# Fitting a minibinder to YwnA, one side chain at a time

The target is YwnA, a putative bacterial HTH-type transcriptional regulator: MRVSTQFPIAFHALMMIACFKDTRVTSEMVAGSAGCNAVTIRNIFSKLKKADLLSVKAGTGGTALGKPAEDITLWDIYAAVESDSADEIFKIHSKTSGSCPIGSNVRGLLSPHLDSAVAAMKAELSKVTLGQLIDELNPTQQTV

The starting design is a 65-residue minibinder: SKREEFKREAEKLYRELKRSGEYSEDDILQIMFSARRDYFKENNIKLTLSDGMEYMVLLLRLFNS

Folding the sequences together gives this model.
Amino acid sequence: MRVSTQFPIAFHALMMIACFKDTRVTSEMVAGSAGCNAVTIRNIFSKLKKADLLSVKAGTGGTALGKPAEDITLWDIYAAVESDSADEIFKIHSKTSGSCPIGSNVRGLLSPHLDSAVAAMKAELSKVTLGQLIDELNPTQQTV
Amino acid sequence: SKREEFKREAEKLYRELKRSGEYSEDDILQIMFSARRDYFKENNIKLTLSDGMEYMVLLLRLFNS
């Protein structure tokens, strides 16, 4: 099975939780909304909780944002469910044994530039918050 | 289209559930997502992430109305 990046699904999940804060948004509801299975959503919830982007509501056991939507950047979401490492993002996992020395040298030449590319991506995704995108989706929600 | 027809039926369903006074907001939300899933399955419409986002916007408008 080919799995697309988990970032869009994680973003969708956080949007639901933020927007329906007075209801108990479950992994089954998110799965039904996103068109994927509940196991995928539970794995994403686990990662988001580990990154402090989700929490368990006291007393009810429900799910809530772990911090204000205005303080959750797109980079925070991406790093929580994907990776913040250039090697993992660009799939530079050397399974090549010592039988390909040129491959090792190419990796060393690429790494500084790929690290810079990831830093640029982090900088751009850090400018945009979940709160900003909620406002773009439903601009009247905050005033009521 | 079937998607547009469903959106109209979804608004009608929401208003009937709300007017009855028999359902919590949690119950209504669960029913609304189940109804979309069932309708798309019955009409052989493949559910996409974009469909999920569009339906979320619709439900937000209804719950805030």

The site on YwnA has a largely hydrophobic stretch, formed by H12, M15, M16, C19 and F20, with P8 and L137 nearby. The binder's helix 3 covers it with L49, M53, M56, V57, L59 and L60.

The binder's helix 2 takes the adjoining surface. Its L29 rests against target F20 and M29, and its F33 against target M16 and S33. Binder D26 and R36 form hydrogen bonds to the target backbone at R24 and G32, respectively. Between the two helices, the binder's loop residue L47 meets target G35.

All the structures and binding effects here come from computation, with no measurement behind them. Each variant makes one substitution in the running best, which at first is the starting design, and only a predicted improvement is carried forward.

## The inner faces of helices 2 and 3

Per the model, L to K at position 60 probably impairs recognition of the target. Leucine lies against target C19 and F20, while lysine keeps only C19 and finds no new partner. A charged side chain is likely a poor match for this nonpolar patch, and leucine stays.

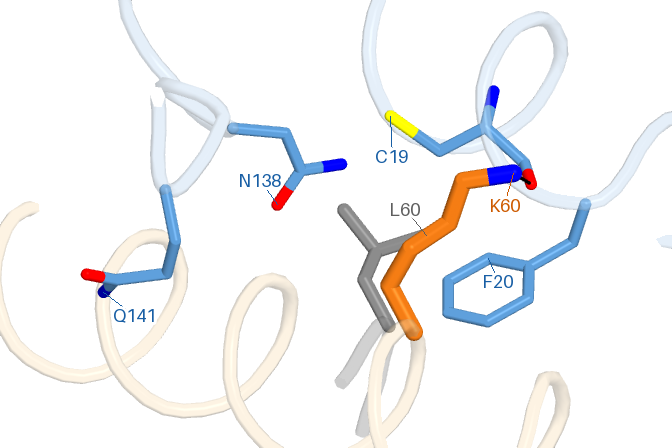
L to K at position 60, with the old side chain in gray, the new one in orange, and target C19, F20, N138 and Q141 in blue. Each close-up shows one of several predicted models, with close polar atoms joined by dashes; the text counts only contacts that most of the models share.

The variant with G to I at position 52 is expected to keep roughly the affinity of the running best. This helix 3 glycine only grazes target H12 and S33. Isoleucine reaches target A34, and binder F33 picks up target G32, but binder L47 lets go of target G35 and binder L49 leaves target P8 and H12. The gains and losses may cancel, and the substitution is not kept.

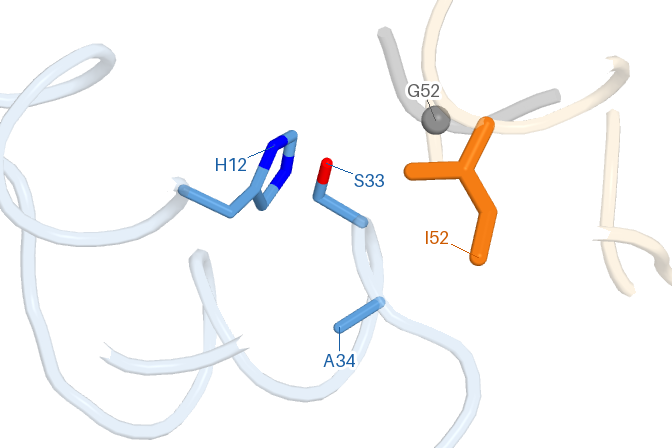
G to I at position 52, beside target H12, S33 and A34.

Against the running best, the variant with M to S at position 56 loses on predicted affinity. Methionine extends from helix 3 into the middle of the site, touching target H12, M15, M16 and F20. With serine, the model cannot place the binder reliably. A short, polar side chain presumably leaves that hydrophobic space unfilled.

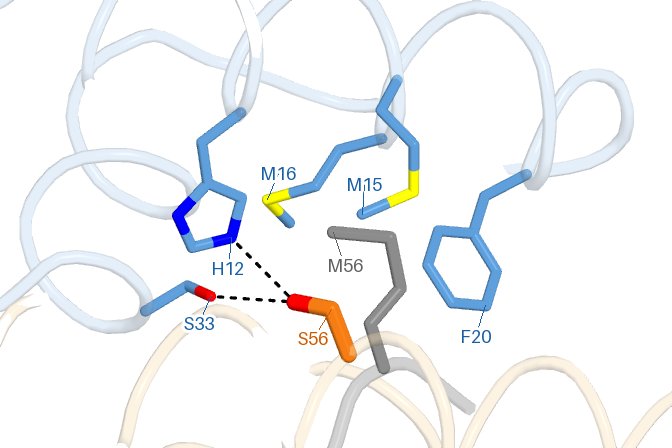
M to S at position 56, among target H12, M15, M16, F20 and S33.

Consider F to D at position 33. Relative to the running best, the predicted affinity is sharply lowered. The phenylalanine on helix 2 covers target M16 and S33, whereas the aspartate variant has no dependable bound arrangement. The likely cost is that of burying a negative charge where a nonpolar ring sat.

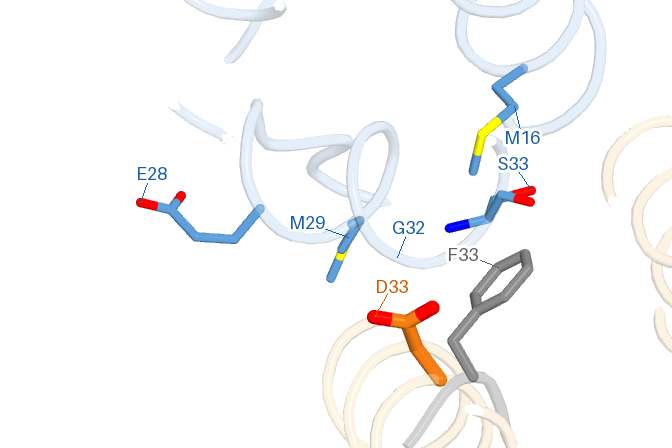
F to D at position 33, with target M16, E28, M29, G32 and S33.

Per the model, L to P at position 60 probably impairs recognition severely. Leucine's fit against target C19 and F20 gives way to an uncertain binding geometry. Proline lacks the backbone NH needed for a helical hydrogen bond, so it may distort helix 3 as well as remove useful surface.

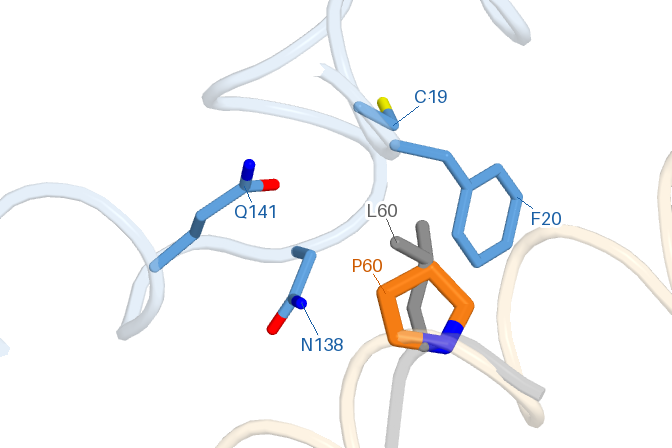
L to P at position 60, overlaid on the earlier design's pose, with target C19, F20, N138 and Q141.

The variant with M to H at position 56 is predicted to lose a great deal of affinity. No trustworthy placement emerges to show whether histidine meets methionine's partners, target H12, M15, M16 and F20. Taken with serine, this suggests that bulk alone is not enough, and that the spot suits a flexible, nonpolar chain better than a rigid, polar ring.

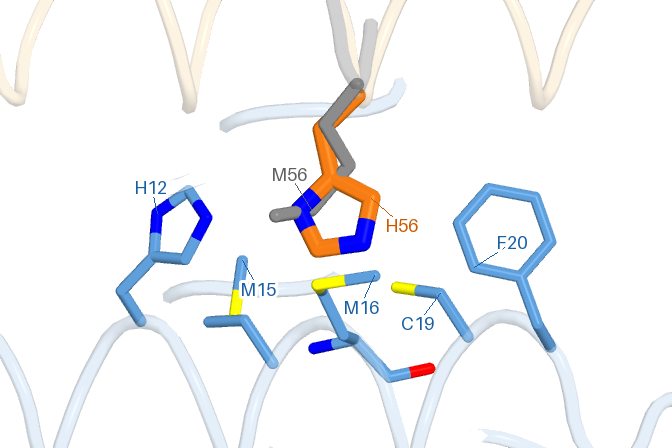
M to H at position 56, among target H12, M15, M16, C19 and F20.

Against the running best, the variant with L to I at position 59 loses heavily on computed affinity. Leucine on helix 3 leans on target F20, and with isoleucine the binder's position becomes doubtful. The two are isomers, but isoleucine branches closer to the backbone, which may suit the helix or the approach to the target's ring less well. The contacts do not explain so large a drop.

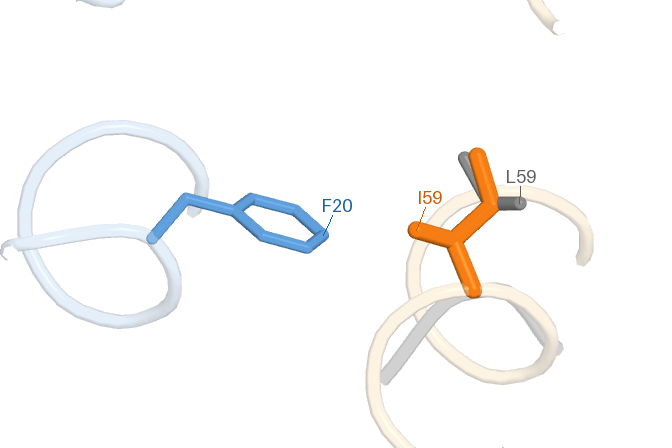
L to I at position 59, overlaid on the earlier design's pose, with target F20.

## Around target H12 and S33

Consider M to H at position 53. The modelled affinity is neither clearly raised nor lowered relative to the running best. Histidine preserves this helix 3 position's contact with target H12 and adds a hydrogen bond to it. Elsewhere, binder L29 gains target T23, and binder D26 loses its packing against target R24. The new bond may only repay the cost of taking a polar group out of water. Methionine stays.

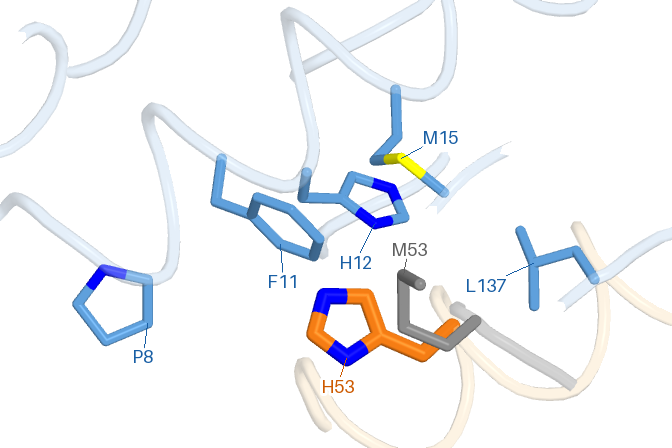
M to H at position 53, with target P8, F11, H12, M15 and L137.

Per the model, F to M at position 33 probably leaves recognition of the target intact. Methionine holds on to target S33 but not M16, and binder D26 again loses its packing against target R24. Set beside the aspartate result, this suggests that hydrophobic character matters more here than an aromatic ring. The running best retains phenylalanine.

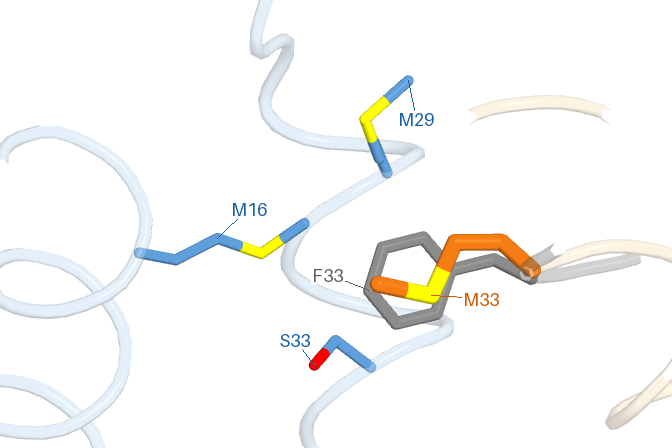
F to M at position 33, beside target M16, M29 and S33.

The variant with G to D at position 52 is expected to lose much of its affinity. Glycine sits just within reach of target H12 and S33, and with aspartate the model settles on no convincing complex. Since the larger isoleucine is tolerated, the trouble is more plausibly a partly buried charge than a lack of room.

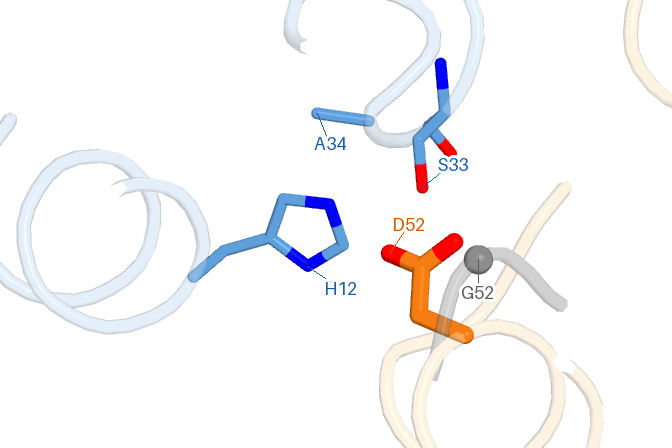
G to D at position 52, beside target H12, S33 and A34.

Against the running best, the variant with L to N at position 47 roughly ties on predicted affinity. The loop leucine rests on target G35, while asparagine instead forms hydrogen bonds to the backbone of target G32 and S33. Binder L29 also gains target T23. The loop appears able to use either a nonpolar or a polar contact, and leucine remains.

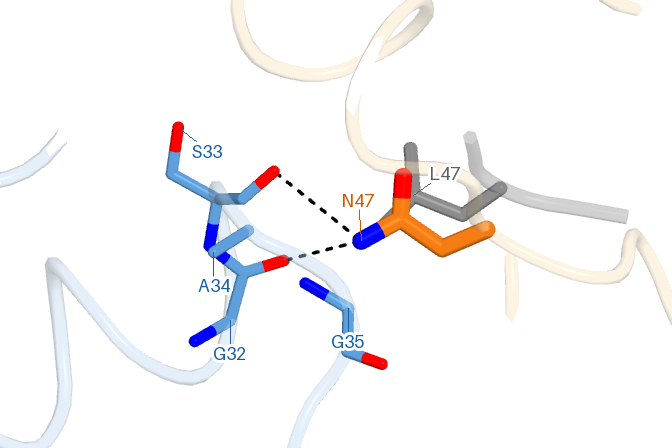
L to N at position 47, with target G32, S33, A34 and G35.

## Along helix 3

Consider L to G at position 60. Relative to the running best, the computed affinity is lowered. Where leucine covers target C19 and F20, glycine makes only a glancing approach to F20. Removing the side chain probably leaves the patch uncovered, and glycine's flexibility may also loosen the helix.

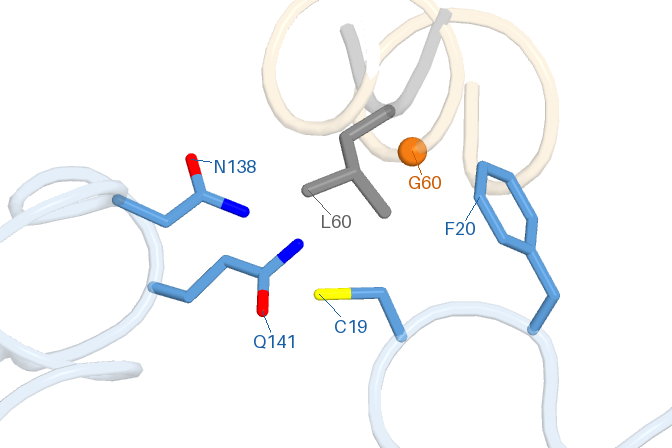
L to G at position 60, with target C19, F20, N138 and Q141.

Per the model, S to A at position 50 probably enhances recognition of the target. Neither residue makes a lasting contact with YwnA. Binder L29 gains target T23, but that also happens in the tied variants at positions 53 and 47, so the contacts do not account for the gain. Alanine generally favors helices and may steady helix 3. This variant becomes the running best, and A50 is carried forward.

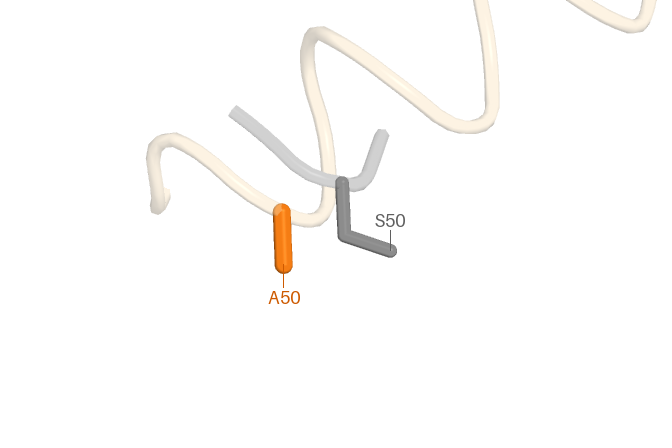
S to A at position 50, with no target residue close enough to be drawn.

The variant with L to I at position 59, now made alongside A50, is predicted to lose substantial affinity. In this background leucine only brushes target F20, yet isoleucine again leaves the binding mode unresolved. So light a contact hardly explains the loss, which points tentatively to side-chain shape within the binder's own helix.

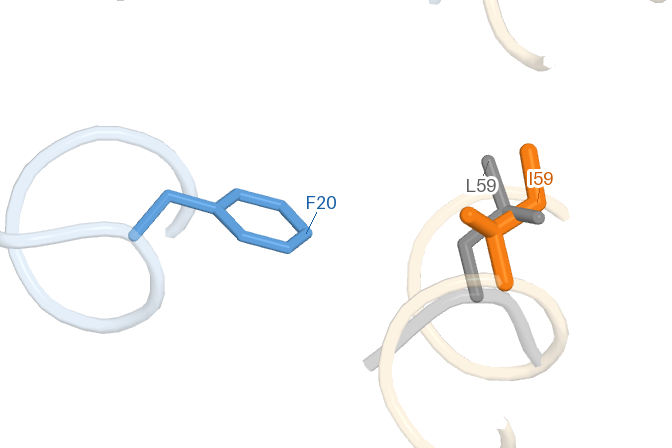
L to I at position 59 in the A50 design, beside target F20.

## Helix 2 and the connecting loop

Against the running best, the variant with R to T at position 36 loses by a wide margin on modelled affinity. In the running best, arginine forms hydrogen bonds to the backbone of both target G32 and S33. Threonine, probably too short to span the gap, makes no consistent contact. Helix 3 suffers too: binder M53, M56 and F63 lose the contacts they have in the running best with target F11, H12 and F20, respectively.

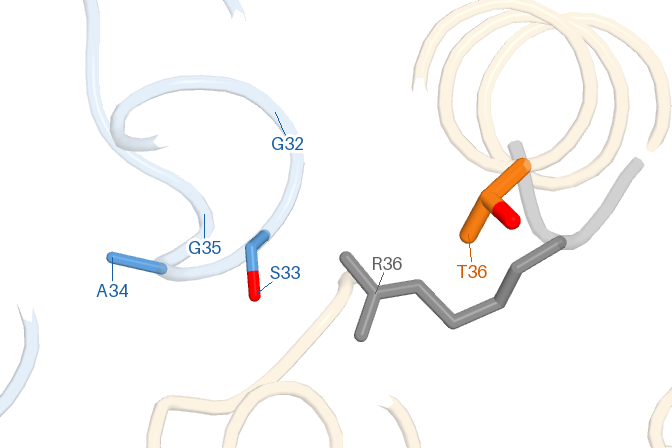
R to T at position 36, with target G32, S33, A34 and G35.

Consider R to Y at position 36. The predicted affinity falls far below that of the running best. Tyrosine does reach target G32 and S33, but lies against them without arginine's hydrogen bonds, and binder M56 again loses target H12. Both replacements give up the backbone bonds, which suggests that these anchor the binder in a way simple contact cannot.

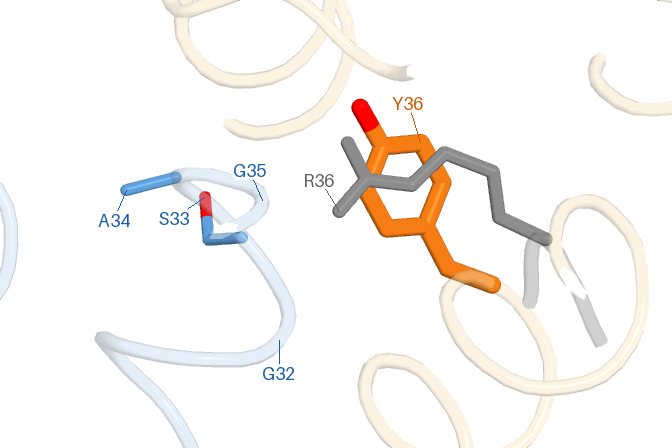
R to Y at position 36, with target G32, S33, A34 and G35.

Per the model, K to R at position 46 probably impairs recognition of the target. This loop position keeps its positive charge, and neither side chain engages YwnA in a sustained way. The contacts offer no explanation, and lysine stays.

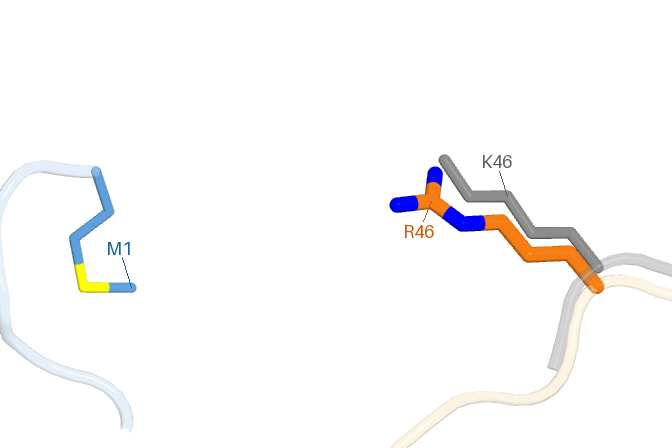
K to R at position 46, with target M1.

## Around target F20

The variant with L to M at position 29 is expected to lose affinity for the target. The new methionine on helix 2 meets the same target residues as leucine, namely F20, T23 and M29, but binder F63 loses its contact with target F20. Leucine's compact, branched shape may let the two binder helices share that ring more comfortably.

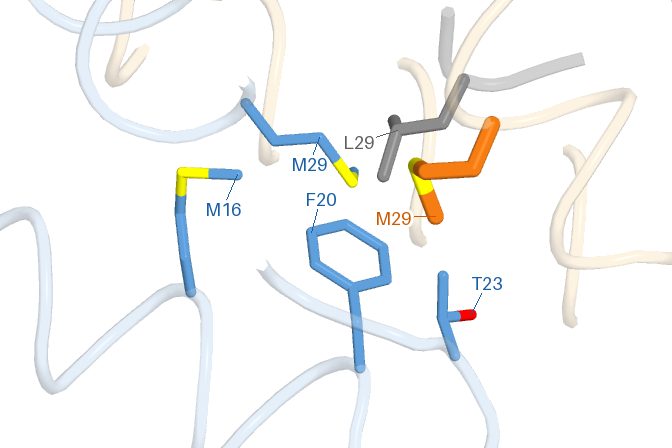
L to M at position 29, among target M16, F20, T23 and M29.

Against the running best, the variant with L to Y at position 60 wins on predicted affinity. Tyrosine keeps target C19, gives up F20 and extends to target I134 and L137. Its large ring seems to bridge to hydrophobic surface beyond leucine's reach, while other binder residues still cover target F20. This variant becomes the running best.

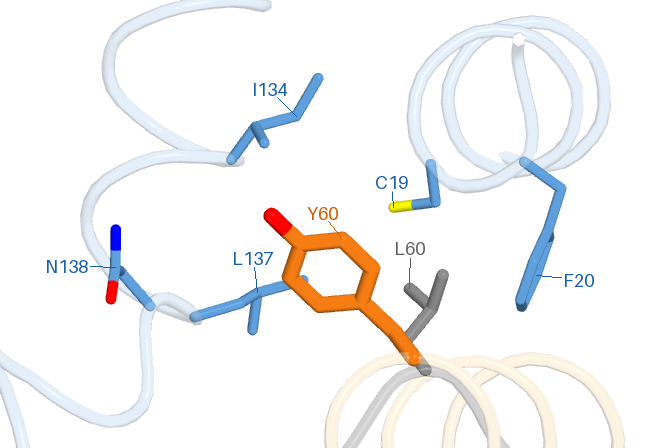
L to Y at position 60, with target C19, F20, I134, L137 and N138.

## The whole interface

The best design overall combines S to A at position 50 with L to Y at position 60. It is predicted to bind far better than the starting design, and its interface is modelled with confidence.

Its sequence is: SKREEFKREAEKLYRELKRSGEYSEDDILQIMFSARRDYFKENNIKLTLADGMEYMVLLYRLFNS

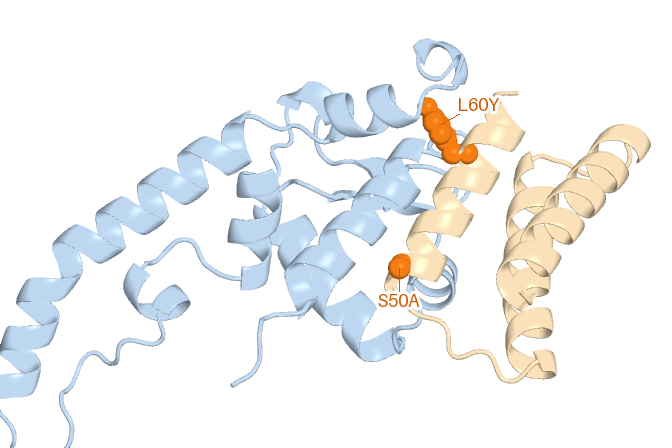
The final complex, with the target in pale blue, the binder in pale orange and the side chains that differ from the start as orange spheres.

The predictions favor a binder that covers the hydrophobic stretch from target H12 to F20 with closely fitted nonpolar side chains. That means methionine at binder position 56, leucines at 29 and 59, and phenylalanine or methionine at 33. At position 60 they favor tyrosine, which links target C19 to I134 and L137. Binder D26, L49, V57 and F63 also contact the target, but no substitution tests their preferences.

Beside that core, the predictions favor arginine at binder position 36, long enough to donate hydrogen bonds to the backbone of target G32 and S33. Alanine is preferred to serine at 50, despite making no steady contact. There is some freedom at 47, 52 and 53, where asparagine, isoleucine and histidine, respectively, are each tolerated without a clear gain.

The predictions argue against aspartate at binder positions 33 and 52, serine or histidine at 56, threonine or tyrosine at 36, and lysine, glycine or proline at 60. Substitutions that look conservative deserve care as well: methionine at 29 and arginine at 46 both lower the predicted affinity, and isoleucine at 59 lowers it greatly.